Designing a helical minibinder against a MarR family regulator

The target is a MarR family EPS-associated transcriptional regulator from Alphaproteobacteria.

Target sequence: MAGRPTKLNESARFRALRLLEKKPDVSQRELAEEIGVSVGSANYVVRALIEKGLVKVANFKAAKDKRQYSYILTPKGLAEKAALTGRFLVKRLKEYEALRKEIEELRLEDRPRSGEGPEVSPVDEDGGR

Starting binder sequence: MEREIIRELEEVEDAFDRLREALERLEDLAAEAGEEELEDELISAILEVGLAAERVGKKVFRFVIRERERRERRRR

Every structure and binding effect described here is computed rather than measured.

Step 1 mutates the starting design, our first reference, with Glu54Asn. This glutamate in the binder's second helix forms a salt bridge with target Lys81 and rests against Ala82 and Thr85. With Glu54Asn in place, the binder is predicted to fall far short of the reference. No reliable bound arrangement emerges. Asparagine is shorter and neutral, so losing the charge pair is a plausible cause.

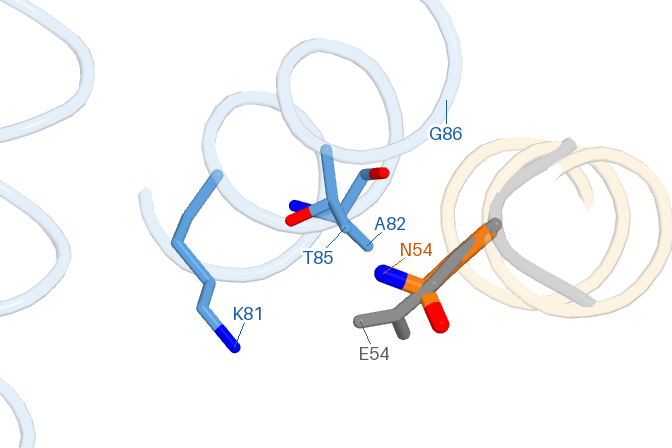
Glu54Asn overlaid on the reference pose near target Lys81, Ala82 and Thr85, with the old side chain gray, the new one orange and target residues blue. Only one of the repeated predictions is pictured each time, with dashes for its possible hydrogen bonds; some don't hold up in repeat predictions, and the text doesn't count them.

Step 2 is Arg20Asn, in the first helix, where the arginine pairs with target Glu80. In silico, the variant's affinity declines sharply relative to the reference. Asn20 makes no lasting contact, probably because it has neither the reach nor the positive charge to engage the glutamate.

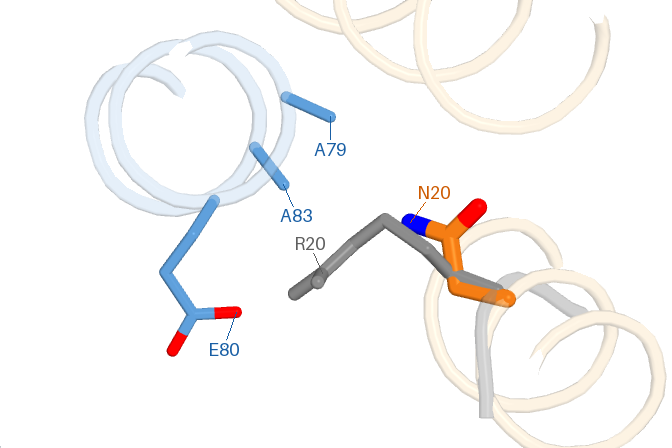
Arg20Asn beside target Ala79, Glu80 and Ala83.

Step 3 is Gly50Asn, at a second-helix glycine that only grazes target Ala79, Ala82 and Ala83. The modelled interaction loses much of its strength against the reference. The variant cannot be placed on the target with confidence. Glycine facing alanines suggests a close approach between helices, with little room for a side chain.

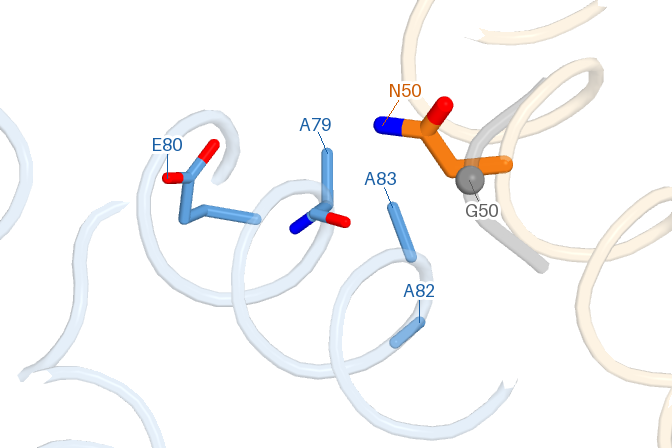
Gly50Asn overlaid on the reference pose near target Ala79, Ala82 and Ala83.

Step 4 is Arg68Tyr, late in the second helix. The arginine leans on target Tyr96 but lies near the similarly charged Arg100. The variant is predicted to bind more strongly and becomes the reference. Tyr68 packs against both residues, and binder Ile65 gains contact with target Leu93 and Tyr96. Relief of charge repulsion likely helps, perhaps along with the added packing.

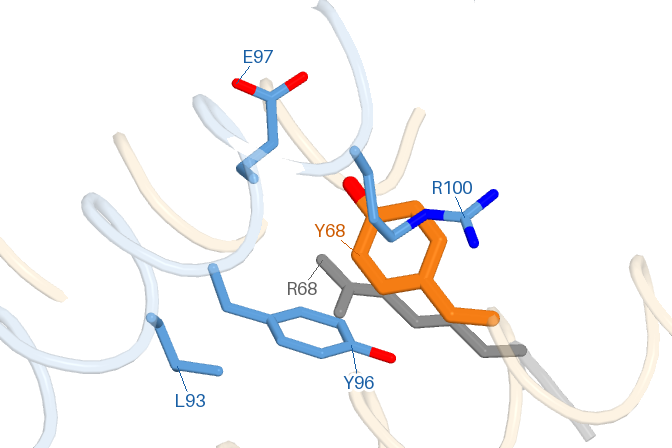
Arg68Tyr among target Leu93, Tyr96 and Arg100.

Step 5 combines Asp14Trp, Arg20Leu, Gly50Lys and Lys58Gln. Asp14 and Arg20 pair with target Arg87 and Glu80, Gly50 skims the alanines, and Lys58 touches target Leu89. Predicted binding after these mutations is greatly reduced. Trp14 and Leu20 find no stable partner, Lys50 presses on target Ala79 and Ala83, and Gln58 touches Thr85. The binder shifts, losing contacts with target Pro75, Lys76 and Leu78. Lost salt bridges and crowding could both contribute.

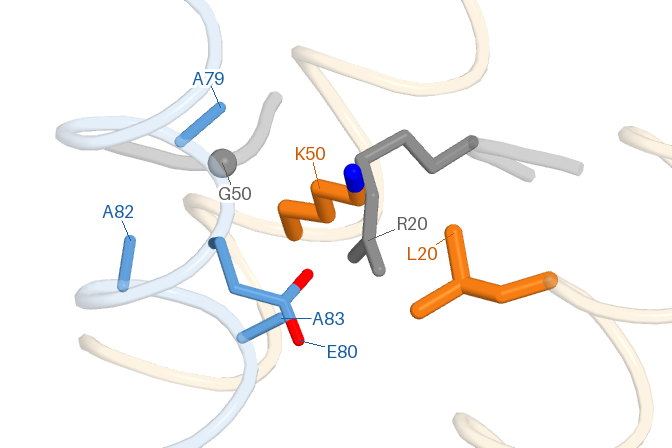
Gly50Lys and Arg20Leu around target Ala79, Glu80 and Ala83.

Step 6 combines Leu9Tyr, Glu10Lys, Leu51Phe and Arg75Val. Leu9 and Glu10 touch target Val90, Glu10 also bridges to Lys94, Leu51 brushes target Ala82, and Arg75 lies near target Arg107. With these in place, the binder underperforms the reference in the prediction. The pose moves: Tyr9 still meets target Val90, Phe51 reaches Leu78 and Ala82, and Val75 makes no lasting contact. Lys10 now faces the positive target Lys94, a likely penalty, though it is not isolated.

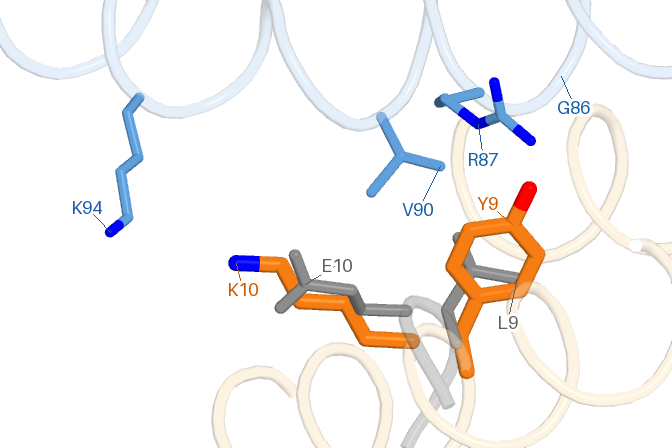
Leu9Tyr and Glu10Lys near target Val90 and Lys94, with the old binder overlaid on the new pose.

Step 7 combines Glu13Leu, Asp17Glu, Arg20Phe and Tyr68Met. In order, the old residues contact target Gly86 and Val90, Arg87, Glu80, and Tyr96 and Arg100. In silico, affinity declines relative to the reference. Leu13 keeps only target Gly86, Glu17 preserves the Arg87 salt bridge, and Met68 keeps only Tyr96. Phe20 trades the Glu80 pairing for packing on target Ala79 and Ala83, which step 2 suggests may be a poor exchange.

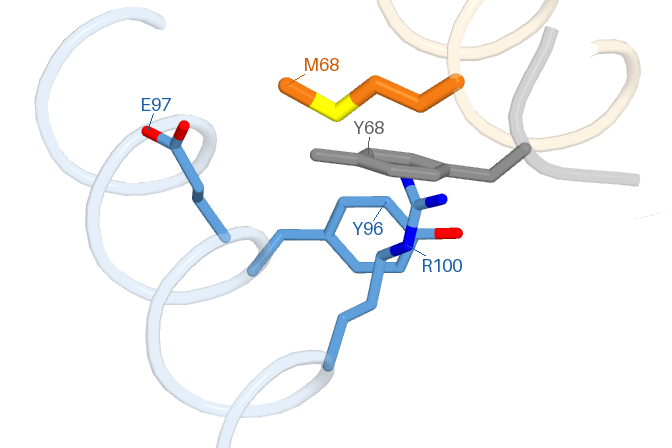
Tyr68Met near target Tyr96 and Arg100.

Step 8 combines Glu10Asp, Asp17Lys, Arg20Ala and Glu54Val. The old residues form salt bridges with target Lys94, Arg87, Glu80 and Lys81, respectively. The computed interaction is far weaker than the reference's. No dependable pose is found. Removing the charges at binder positions 20 and 54 while reversing that at 17 probably spoils the electrostatic match.

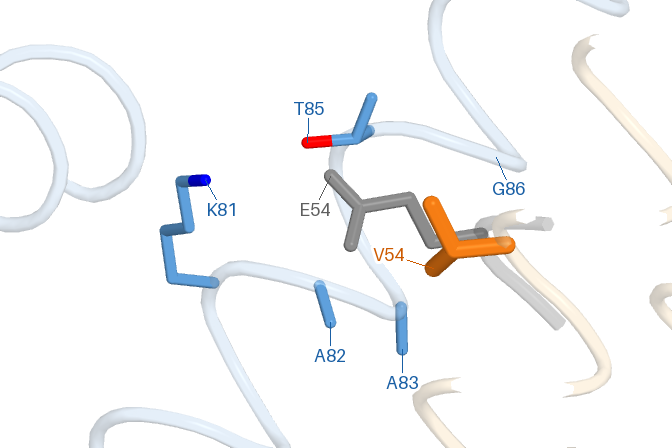
Glu54Val overlaid on the reference pose near target Lys81, Ala82 and Thr85.

Step 9 takes Glu10Asp alone, shortening the acid that touches target Val90 and pairs with Lys94. The variant is expected to bind about as strongly as the reference, which stays. Asp10 keeps both partners and adds a salt bridge and a backbone hydrogen bond with target Arg87. Either acid seems adequate, pointing to the other mutations as the trouble in step 8.

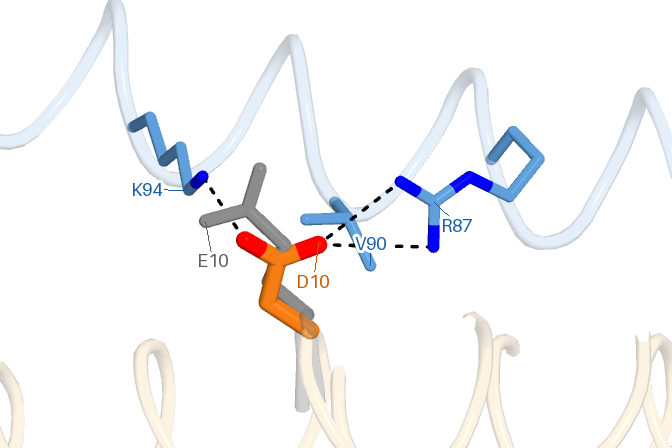
Glu10Asp among target Arg87, Val90 and Lys94.

Step 10 is Tyr68Asp, replacing the ring that lies against target Tyr96 and Arg100. Predicted binding is essentially unchanged, and we keep the tyrosine. Asp68 hydrogen-bonds to target Tyr96 and forms a salt bridge with Arg100, while binder Ile65 loses target Leu93. Since such different residues both serve, removing the positive charge may be what mattered most in step 4.

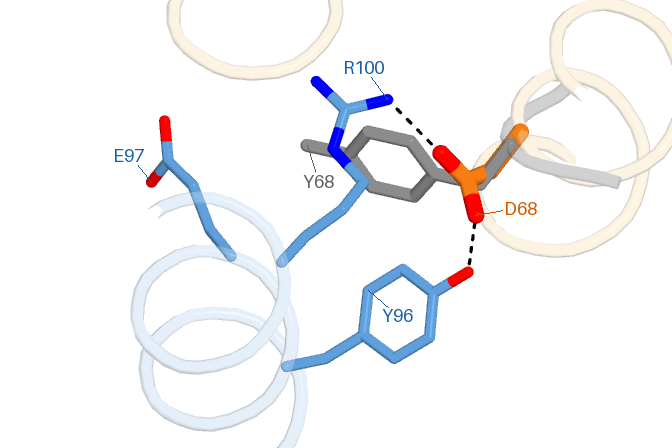
Tyr68Asp beside target Tyr96 and Arg100.

Step 11 is Leu9Phe, where the first-helix leucine rests on target Val90. With Leu9Phe in place, the binder is predicted to underperform the reference. Phe9 touches target Leu89, Val90 and Leu93, but binder Lys58 loses its contact with Leu89. The ring may disturb neighboring packing, so touching more residues need not help.

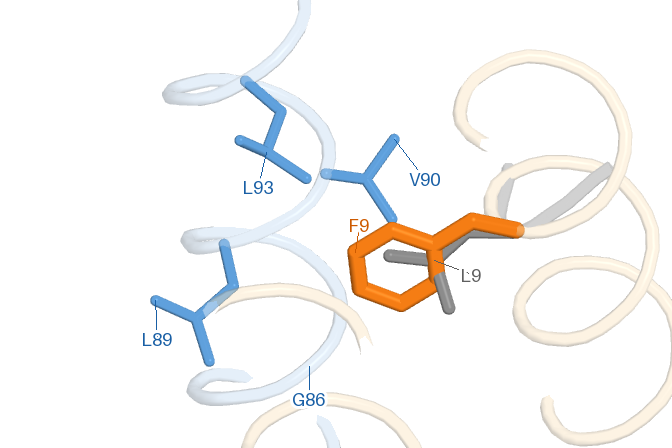
Leu9Phe near target Leu89, Val90 and Leu93, with the old binder overlaid on the new pose.

Step 12 combines Leu29Lys, Phe61Val, Ile65Tyr and Tyr68Met. Leu29 has no regular target partner, while Phe61 covers target Leu89 and Leu93, Ile65 meets Leu93 and Tyr96, and Tyr68 meets Tyr96 and Arg100. In silico, affinity improves, and this variant becomes the reference. Lys29 stays clear of the target. Val61 retains target Leu89, Tyr65 lies on Leu93 and Tyr96, and Met68 reaches Leu93, Tyr96 and Glu97. Binder Glu13 also gains backbone hydrogen bonds with target Arg87. Redistributing bulk along the second helix may improve the fit, but no single mutation can take the credit.

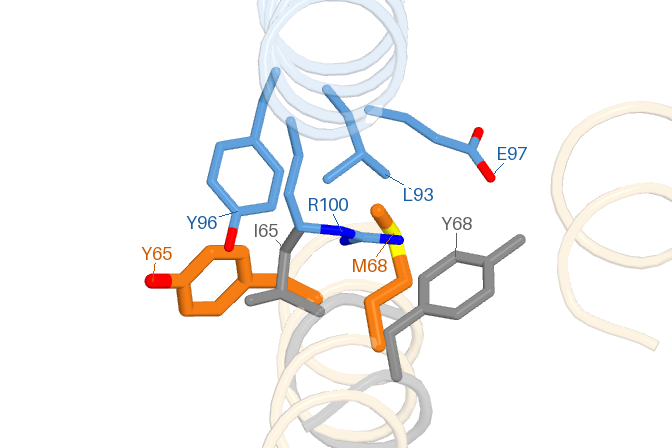
Tyr68Met and Ile65Tyr near target Leu93, Tyr96 and Glu97, with the old binder overlaid on the new pose.

Step 13 is Glu72Ile, at a second-helix glutamate that packs against and pairs with target Arg100. The modelled interaction keeps roughly the strength of the reference, which is retained. Ile72 preserves the packing without the charge, suggesting that this peripheral salt bridge is dispensable. The bridge from binder Glu54 to target Lys81 also disappears, with no evident cost.

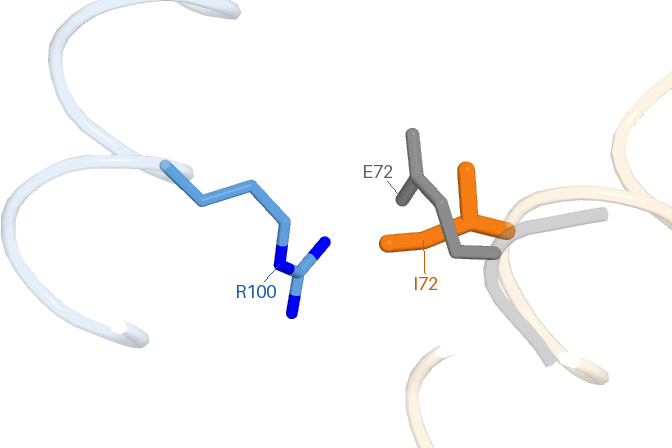
Glu72Ile beside target Arg100.

Step 14 is Glu13Lys. The glutamate lies against target Gly86 and holds Arg87 through a salt bridge and hydrogen bonds. The variant is predicted to bind much less strongly than the reference. Lys13 still touches both residues but loses the polar bonds, and binder Ile6 loses target Val90. Placing a positive charge against an arginine is the likely problem.

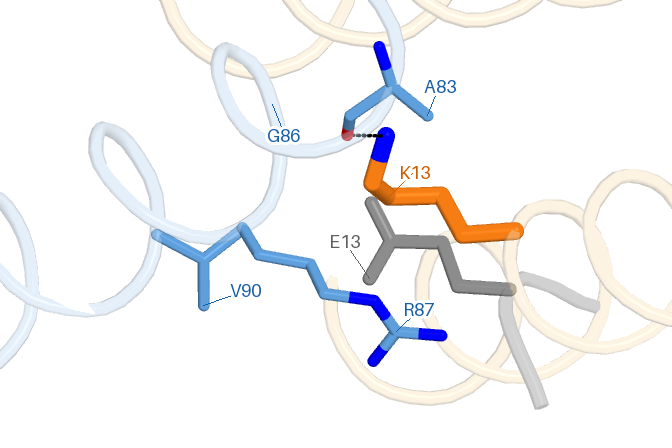
Glu13Lys near target Gly86, Arg87 and Val90.

Step 15 combines Asp14Gln, Glu54Met, Met68Tyr and Glu69Phe. The acids bond to target Arg87, Lys81 and Tyr96, respectively, and Met68 lies across target Leu93, Tyr96 and Glu97. Predicted binding is greatly reduced. Gln14 and Phe69 have no stable partners, Met54 keeps only its packing, and Tyr68 contacts target Tyr96, Glu97 and Arg100. Losing several acids against a largely basic surface may explain the drop.

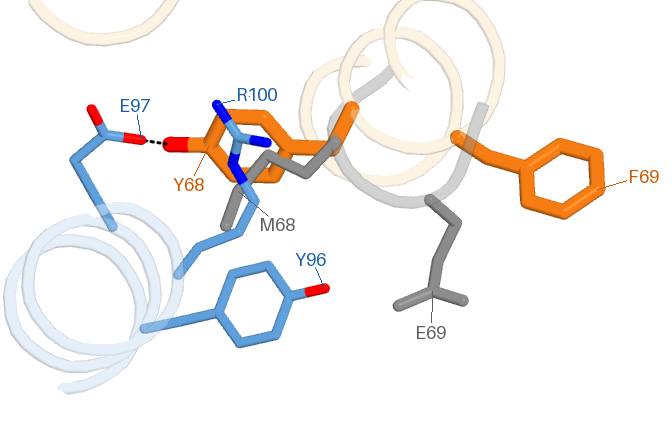
Met68Tyr and Glu69Phe near target Tyr96, Glu97 and Arg100, with the old binder overlaid on the new pose.

Step 16 combines Ile6Glu, Glu13Leu, Asp28Asn and Ile46Asp. Ile6 touches target Val90 and Leu93, Glu13 and Asp28 pair with target Arg87 and Lys76, and Ile46 grazes target Ala79. With these in place, the binder is predicted to match the reference, and none is carried forward. Glu6 keeps target Leu93 but approaches the acidic Glu97, Asn28 loses its partner, and Asp46 remains marginal. Leu13 keeps its packing and a backbone hydrogen bond to target Arg87. Unless other changes compensate, step 14 thus reflects repulsion more than a missing salt bridge.

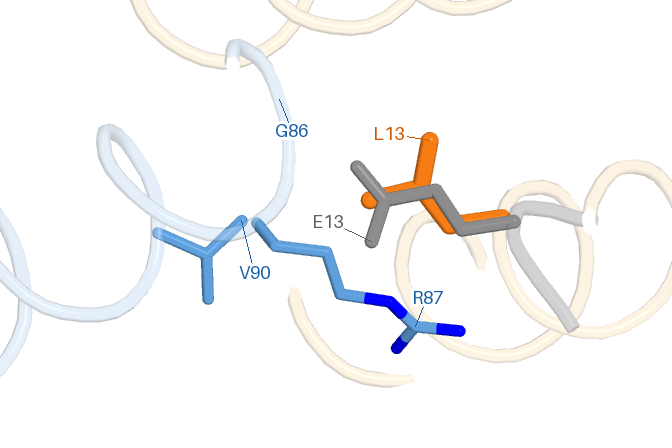
Glu13Leu near target Gly86 and Arg87.

Step 17 is Glu69Met, where the glutamate hydrogen-bonds to target Tyr96. In silico, affinity is on par with the reference, which stands. Met69 packs against that ring while binder Tyr65 loses contact with it, so the changes may offset each other.

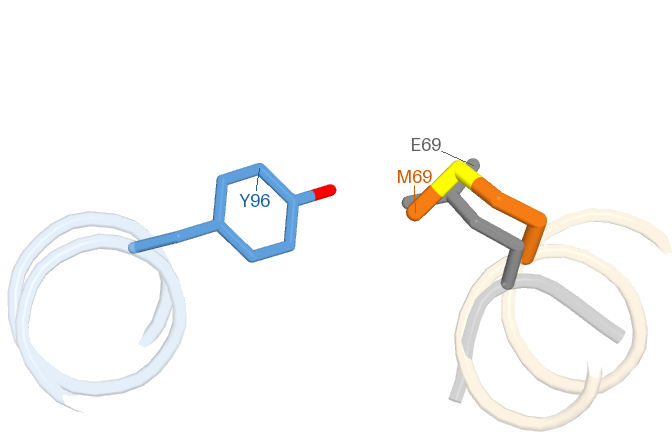
Glu69Met beside target Tyr96.

Step 18 combines Glu10Thr, Glu13Gln, Asp17Glu and Leu47Ile. Glu10 pairs with target Lys94, Glu13 and Asp17 with target Arg87, and Leu47 rests on target Leu78 and Ala79. The computed interaction loses considerable strength against the reference. Thr10 hardly reaches the target, Gln13 keeps only target Gly86, Glu17 touches Arg87 without a salt bridge, and Ile47 meets Pro75 and Ala79. Binder Glu54 also loses target Lys81. The combined loss of charge pairs is a plausible cause.

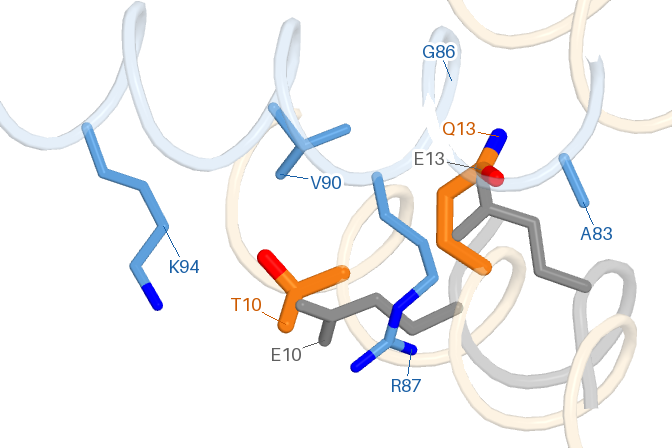
Glu13Gln and Glu10Thr near target Gly86, Arg87, Val90 and Lys94.

Step 19 is Ile43Leu, early in the second helix, where the isoleucine touches target Pro75. The variant is expected to bind about as strongly as the reference and is not adopted. Leu43 rests on target Lys76 instead, apparently an even exchange.

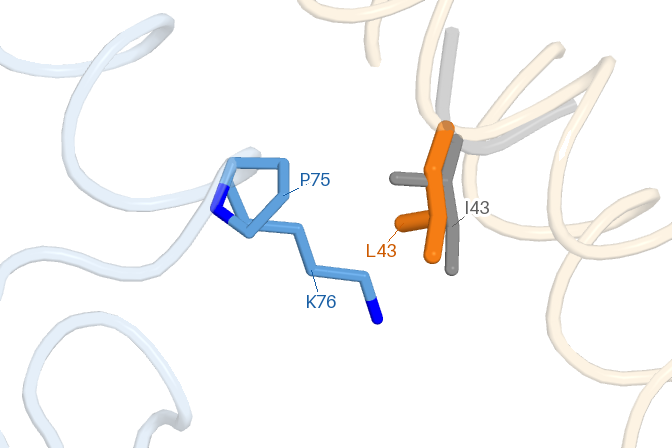
Ile43Leu near target Pro75 and Lys76.

The best design is the one from step 12, predicted to bind far better than the start. It carries Leu29Lys, Phe61Val, Ile65Tyr and a methionine in place of the original Arg68.

Final binder sequence: MEREIIRELEEVEDAFDRLREALERLEDKAAEAGEEELEDELISAILEVGLAAERVGKKVVRFVYREMERRERRRR

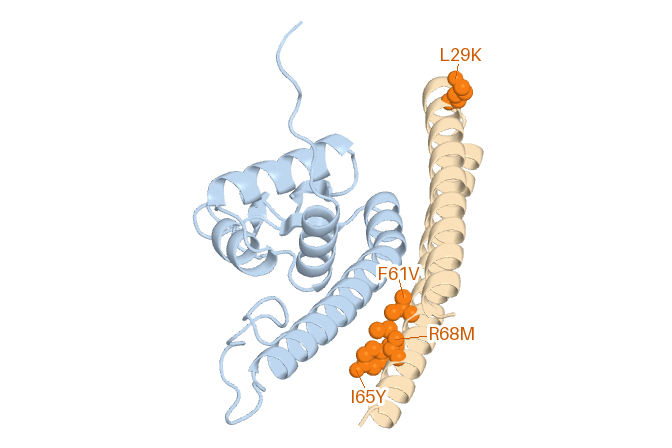
The final complex, with the target pale blue, the binder pale orange and side chains that differ from the start as orange spheres.

The predictions favor a binder that complements the charges along this target's helical face. They support arginine at binder position 20 for target Glu80, glutamate at 54 beside target Lys81, either acid at 10 for target Lys94, and a cluster of acids at 13, 14 and 17 around target Arg87, although leucine at 13 can be tolerated.

Between these charges, they favor glycine at binder position 50 against the target's alanines, and leucine rather than a ring at 9. Binder Val61, Val64, Tyr65 and Met68 together cover target Leu89, Leu93 and Tyr96, while Leu47 rests on target Leu78 and Ala79. Binder positions 43, 69 and 72 appear more forgiving. The changes to avoid are larger side chains at 50, replacement of Arg20 or Glu54, and positive residues facing target Arg87, Lys94 or Arg100.